Stepwise mutation of a minibinder against a Methanosarcina peptidase C39-like protein

The target was a peptidase C39-like domain-containing protein from Methanosarcina, possibly a single domain of it.

Target sequence: MVPDEPTTETKPGVCSIYEQKSKNEIDENLKEWKKSDELTKFIESAAIKKGVNINTSVTEGDIKKLSDDLTTVATSTSKYLDTTLYGQENDHYCAPACGQMIAKYYGVTHTQNFIYQKMGPGYDIGGNVYNKNQLNYYKPTAGLNKPNSVYVTTFTFSNAVSEINNNRPFVSIKDSHSRVCSGYLSSYPDYYLAIDDPLPEDYGYSFMEGFGSEDYRVYVRS

Starting binder sequence: MSEERKEEARELLRRIVRFVFRRDRDYPEFKEMAKELIEFIREIDDDDAAEAFSLLIELVRELQKDRPDPFEMYLLIERIARLLLR

The two are predicted to dock like this:
Amino acid sequence: MVPDEPTTETKPGVCSIYEQKSKNEIDENLKEWKKSDELTKFIESAAIKKGVNINTSVTEGDIKKLSDDLTTVATSTSKYLDTTLYGQENDHYCAPACGQMIAKYYGVTHTQNFIYQKMGPGYDIGGNVYNKNQLNYYKPTAGLNKPNSVYVTTFTFSNAVSEINNNRPFVSIKDSHSRVCSGYLSSYPDYYLAIDDPLPEDYGYSFMEGFGSEDYRVYVRS
Amino acid sequence: MSEERKEEARELLRRIVRFVFRRDRDYPEFKEMAKELIEFIREIDDDDAAEAFSLLIELVRELQKDRPDPFEMYLLIERIARLLLR
Repeated sequence: MVPDEPTTETKPGVCSIYEQKSKNEIDENLKEWKKSDELTKFIESAAIKKGVNINTSVTEGDIKKLSDDLTTVATSTSKYLDTTLYGQENDHYCAPACGQMIAKYYGVTHTQNFIYQKMGPGYDIGGNVYNKNQLNYYKPTAGLNKPNSVYVTTFTFSNAVSEINNNRPFVSIKDSHSRVCSGYLSSYPDYYLAIDDPLPEDYGYSFMEGFGSEDYRVYVRS
Repeated sequence: MSEERKEEARELLRRIVRFVFRRDRDYPEFKEMAKELIEFIREIDDDDAAEAFSLLIELVRELQKDRPDPFEMYLLIERIARLLLR
């Protein structure tokens, strides 16, 4: 008879690295982009062949002004919150890193270790229970003091629009991995969420994700 | 451009938007899409083409950053779309 395995705690909030590019893979891909002026030179050559002059002094401010104009006259709608991206500090800290990002949005500086301890046991056992335990950080005054925060298992794209329009970033959970949703783009037939992902470890990465693959959400509400 | 040609450009622009939203942005894939986009830019009014080429260079510069901003890239692409699809 095989002896019973000792009861050991599984790693809290295990995040699949197979779904996320590692920092090294991102750096290697970026090296390819940076190796060559090839595409810039090709674009410049195309402009010369057309007989036009390129203005290369478009600024970040000019881009933001274009955004405002497009938002007011375009058929798509969007909003993006000014969140800070934090990478998770170990392979178990996706939820604490999301808490850190959301806290920072509200002007609160908390460490991931502090947030981990407030979320407590249960968030790290797996399954639906660990997602709900994130509320142990968000709701109490000893945490983020957002007492109307909720964990939800049924939600829509419009629910995300409502949260973001009320200036409330929230936790988007997919494949046992917590990320922050900080914005949206609605451009029929395409619907996107702005995701601040605490992976890769110590780095994090922001991207736009097509709506439809989330498993759960935690809304963070005063 | 003809309406058929505009629909082809719109489809390419959607492909480019989907590309810049991904985490895994393969350079050779973008290079081929950029070459296609340049052909559409050559077909429009010279003043609009100059602006579109400038925006495409800015898009490439953003893609070359350590952490490109996907919303800024989207806005650059939408501006190019306005010039192509007038």

Every structure and every effect on binding described here was predicted by computation, and none was measured.

The first step was F21→M, and with it the binder was predicted to hold the target more tightly. In the binder's first helix, F21 had packed against target L185, Y192 and M208. Methionine kept Y192 and M208 but let go of L185, while binder R67 gained a hydrogen bond to the backbone of target G204, and binder Y74 gained one to target S187. A flexible, nonpolar side chain may have let these neighbours settle better than the rigid ring did. The mutant became the working design.

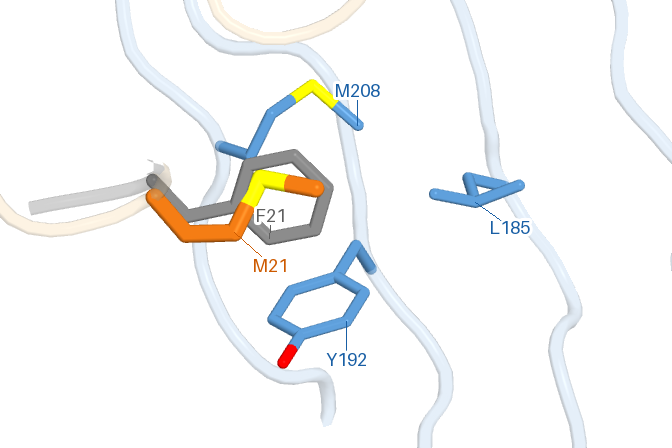
F21→M beside target L185, Y192 and M208, with the old side chain in gray, the new one in orange and target residues in blue. In every panel, a dashed line is a polar contact in that particular model; a bond that most other predictions lack is treated as absent in the text.

For F71→M, in the binder's fourth helix, the computed outcome against the working design was a gain. Both side chains packed on target Y80, so an aromatic partner was apparently not required there. Farther along the helix, binder E78 began to touch target V73, which suggested a small improvement in how the helix lay. The mutation was kept, and the working design now carried F21→M + F71→M.

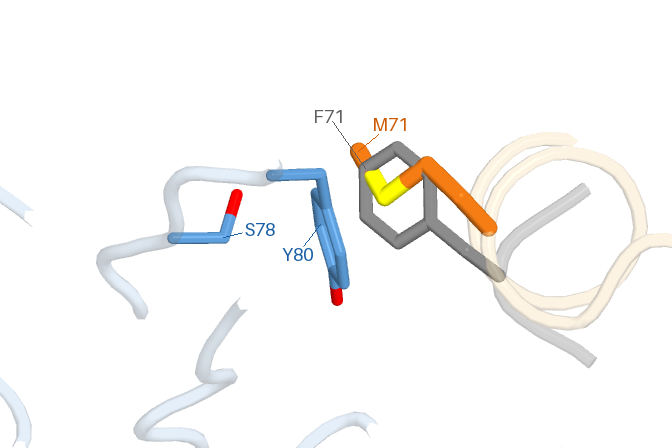
F71→M with target S78 and Y80.

With E72→K, the predicted affinity stayed about where it was. The glutamate, also in the fourth helix, had no consistent partner on the target. Lysine reached target I63, presumably with its hydrocarbon stem, but binder R23 lost its packing on target Q20 and binder E78 left target V73. The charge reversal brought no net benefit and was not adopted.

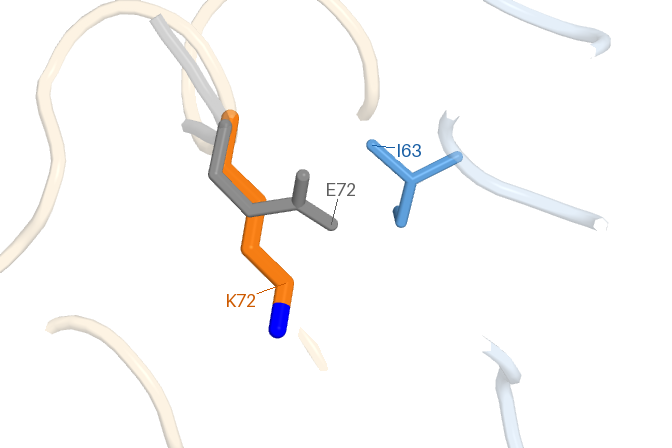
E72→K with target I63.

R67→H was expected to loosen the hold on the target greatly. From the loop before the binder's fourth helix, arginine had packed on target Y203 and hydrogen-bonded to the backbone of Y203 and G204. Histidine preserved only the packing. It probably lacked the reach and the array of hydrogen-bond donors that suit arginine to exposed backbone carbonyls, and R67 stayed.

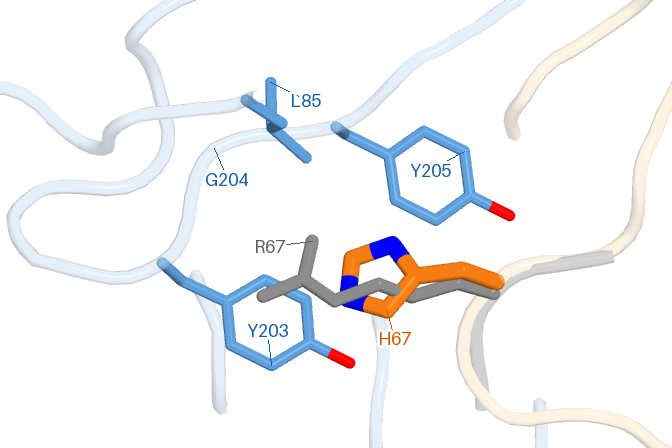
R67→H with target L85, Y203, G204 and Y205.

The modelled result of D66→P, in the same loop, was a loss. Aspartate had formed a salt bridge with target K34, whereas proline packed on target L30. Nonpolar contact seemed a poor exchange for the charge pair, and proline may also have constrained the loop. The mutation was discarded.

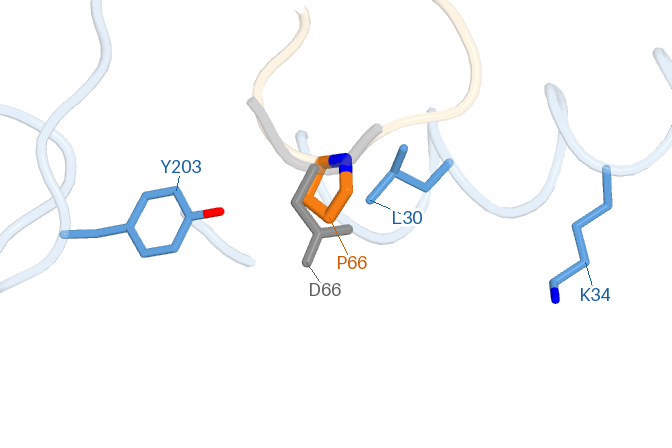
D66→P with target L30, K34 and Y203.

Under Y27→L, the computed affinity hardly moved. Tyrosine, in the binder's second helix, had rested on target E32, W33 and L39. Leucine still covered E32 and W33, though it missed L39. Neither the ring nor its hydroxyl appeared essential, but with nothing gained the working design retained tyrosine.

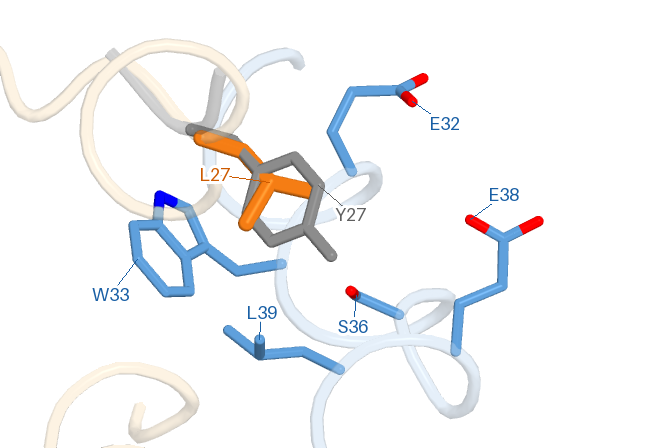
Y27→L with target E32, W33, S36, E38 and L39.

Adopting D69→N would, by prediction, have weakened the grip on the target. Neither side chain at this binder loop position touched the target consistently, so direct contacts did not explain the result. Elsewhere, binder R23 lost its contacts with target Y18 and Q20, and binder Y27 left target L39. Aspartate may have helped position the loop or the start of the next helix, and it was retained.

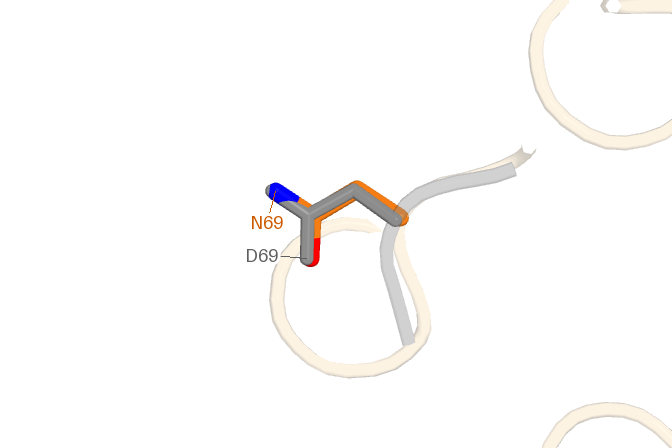
D69→N, with no target residue close enough to be drawn.

Compared with the working design, D66→Y was a large predicted loss. Tyrosine packed on target I26 and L30 but gave up the salt bridge to target K34. As with proline, new packing apparently could not replace that bridge, and the bulky ring may have been harder still to accommodate. The mutation was dropped.

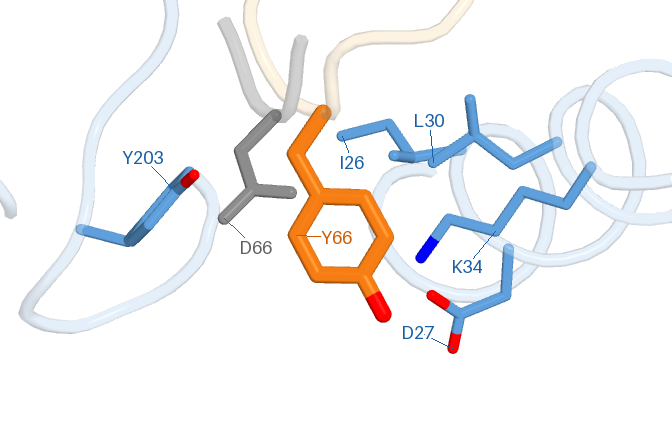
D66→Y with target I26, D27, L30, K34 and Y203.

With Y27→K, the modelled affinity fell. Lysine touched target E32, W33 and L39, as tyrosine had, and added a hydrogen bond to the E32 backbone, so its own contacts gave no obvious reason for the decline. Since leucine had been tolerated, a charge beside the nonpolar W33 and L39 may have been the cost. Tyrosine remained.

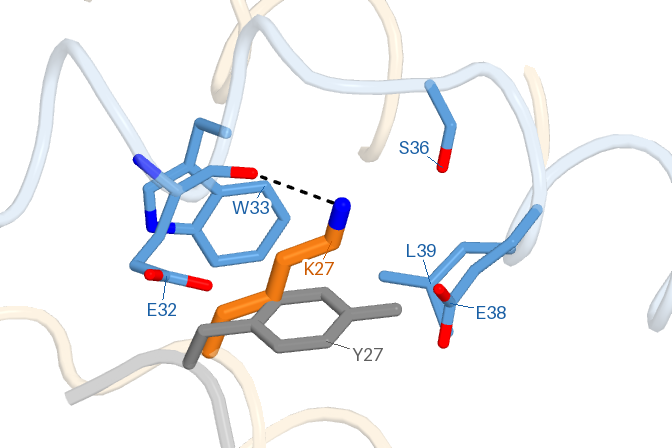
Y27→K with target E32, W33, S36, E38 and L39.

R79→Y was predicted to leave the target held about equally tightly. In the binder's fourth helix, arginine and tyrosine each packed on target L66. That leucine probably needed only some hydrocarbon surface, which either the arginine stem or a ring could supply. The mutation was not carried forward.

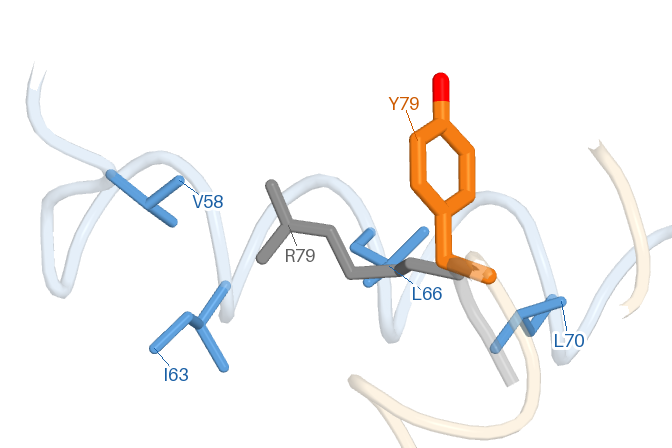
R79→Y with target V58, I63, L66 and L70.

The computed outcome for R67→F was a large loss. Phenylalanine cannot donate the hydrogen bonds that arginine made to the backbone of target Y203 and G204, and it did not even maintain the packing on Y203. Together with the histidine result, this pointed to the backbone hydrogen bonds as the main value of R67, which was kept.

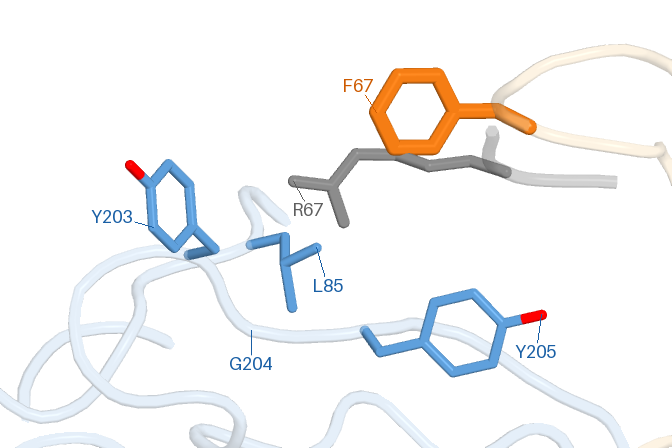
R67→F with target L85, Y203, G204 and Y205.

With R23→T, the predicted affinity declined. From the loop after the binder's first helix, arginine had made a salt bridge with target D197 and hydrogen bonds to target Y18, Q20 and the E19 backbone. The short, neutral threonine still packed on target Y205 and F207 but lost this polar network, and the bridge from binder D66 to target K34 also disappeared. Those losses likely outweighed any relief from removing a positive charge near target K174, and the mutation was set aside.

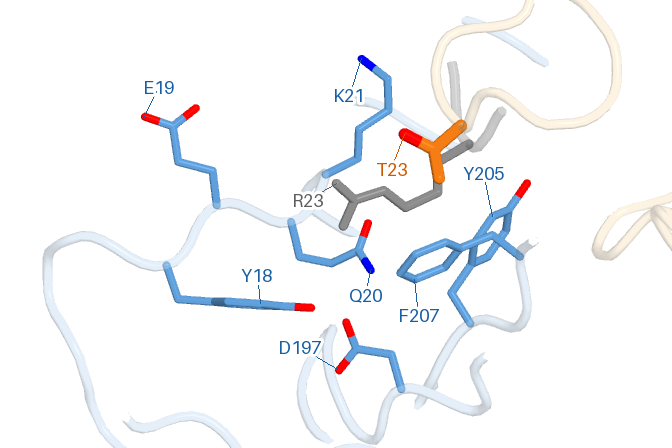
R23→T with target Y18, E19, Q20, K21, D197, Y205 and F207.

V17→F, in the binder's first helix, was expected to give a weaker hold. Valine had only grazed target Y192, while phenylalanine pressed against target L185, D190 and Y192. Yet binder P70 lost its packing on target F207, and binder Y74 lost its hydrogen bond to target S187. The ring may have crowded a region that already fitted, so valine stayed.

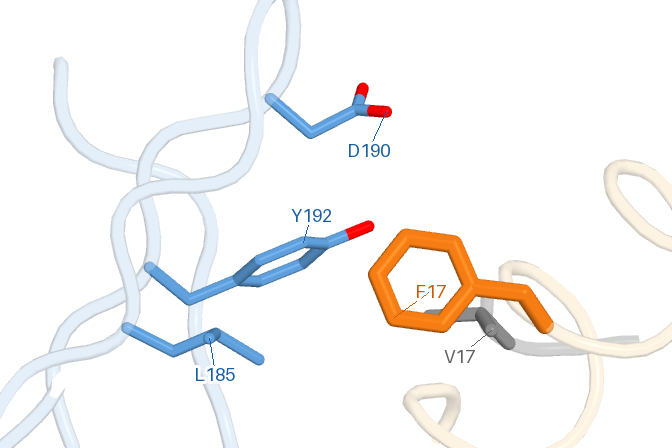
V17→F with target L185, D190 and Y192.

Relative to the working design, M21→K was modelled as a large loss. Methionine had packed on target Y192 and M208, with a backbone-to-backbone hydrogen bond to M208. Lysine made only glancing contact with either, and the binder shifted on the target. This site had accepted phenylalanine and preferred methionine, so the likely problem was a charge on a hydrophobic patch. Methionine was retained.

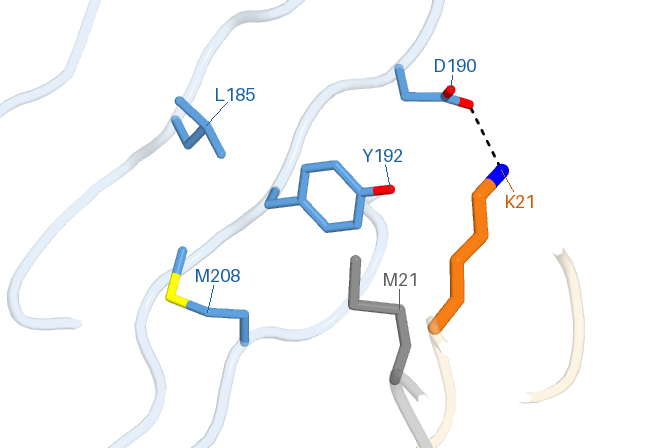
M21→K with target L185, D190, Y192 and M208.

With Y27→W, the computed affinity went down. Tryptophan packed on target W33 and L39 but no longer on E32. Nearby, binder F30 lost its packing on target W33, and binder R25 lost its backbone hydrogen bond to the same residue. The larger ring seemed to disturb the arrangement around W33, and it was not adopted.

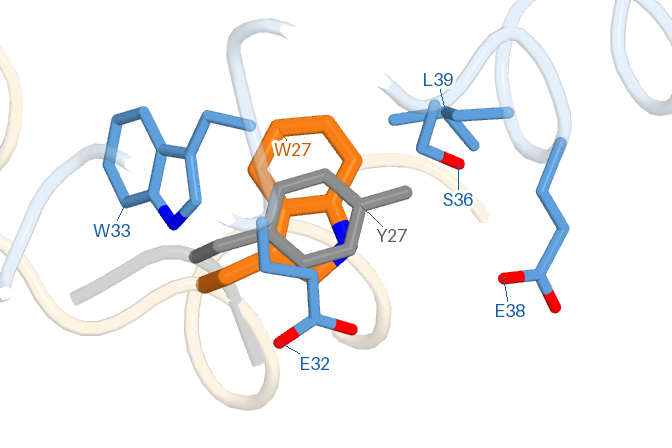
Y27→W with target E32, W33, S36, E38 and L39.

Had R82→L been adopted, the predicted hold on the target would have been about the same. Near the end of the binder's fourth helix, arginine had packed on target L66, and leucine packed on target L70 instead. Trading one nonpolar contact for a similar one apparently made little difference, and the working design was unchanged.

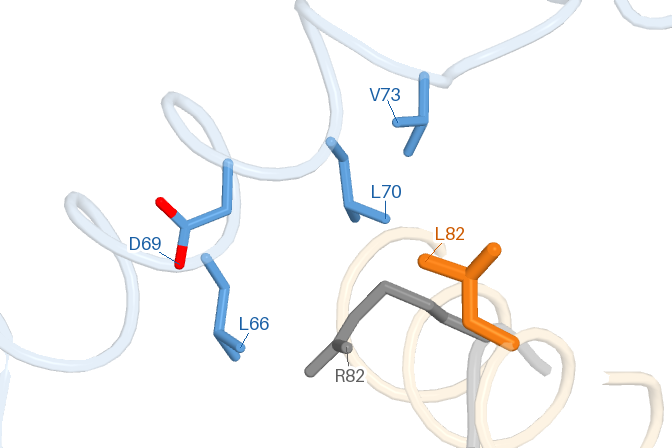
R82→L with target L66, D69, L70 and V73.

The modelled outcome for R18→Y, in the binder's first helix, was essentially a tie. Arginine had formed a salt bridge with target D190, whereas tyrosine merely brushed target Y192. Binder R14, one helical turn away, took over the bridge to D190, which may explain why the change cost so little. The mutation was not kept.

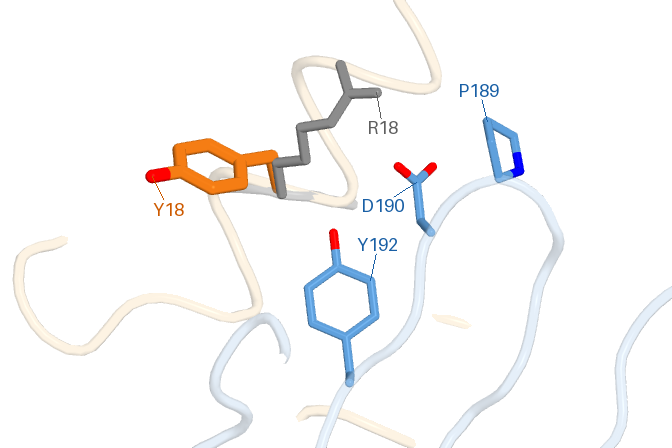
R18→Y with target P189, D190 and Y192.

The best design overall was therefore F21→M + F71→M. It was predicted to bind far better than the starting binder, and its interface was modelled with confidence.

Final binder sequence: MSEERKEEARELLRRIVRFVMRRDRDYPEFKEMAKELIEFIREIDDDDAAEAFSLLIELVRELQKDRPDPMEMYLLIERIARLLLR

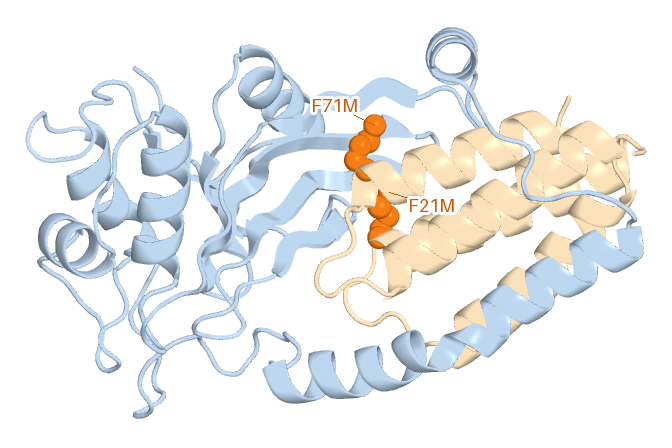
The whole final complex, with the target in pale blue, the binder in pale orange and the side chains that differ from the start as orange spheres.

For this target, the predictions favored flexible, nonpolar methionine over phenylalanine at binder position 21, against target Y192 and M208, and at position 71, against target Y80. They also favored specific polar residues in the binder's loops. Arginine at 67 reached the backbone of target Y203 and G204, aspartate at 66 paired with target K34, and arginine at 23 linked target D197 with Y18, E19 and Q20. Aspartate was preferred to asparagine at 69 even without a steady contact.

Binder position 27, beside target W33, suited an uncharged side chain of moderate size, either tyrosine or leucine. Positions 18, 72, 79 and 82 tolerated the substitutions tried, though at 18 another arginine was available to pair with target D190. The model also placed binder F19, F30 and L63 on target W33, and binder I38, F53, L56 and I57 around target I43. These hydrophobic contacts were never varied, so their importance remained an inference.

The predictions argued against lysine at binder positions 21 and 27, against extra bulk at 17 and 27, and against giving up the loop salt bridges and hydrogen bonds at 23, 66 and 67, even where the replacement still packed on the target.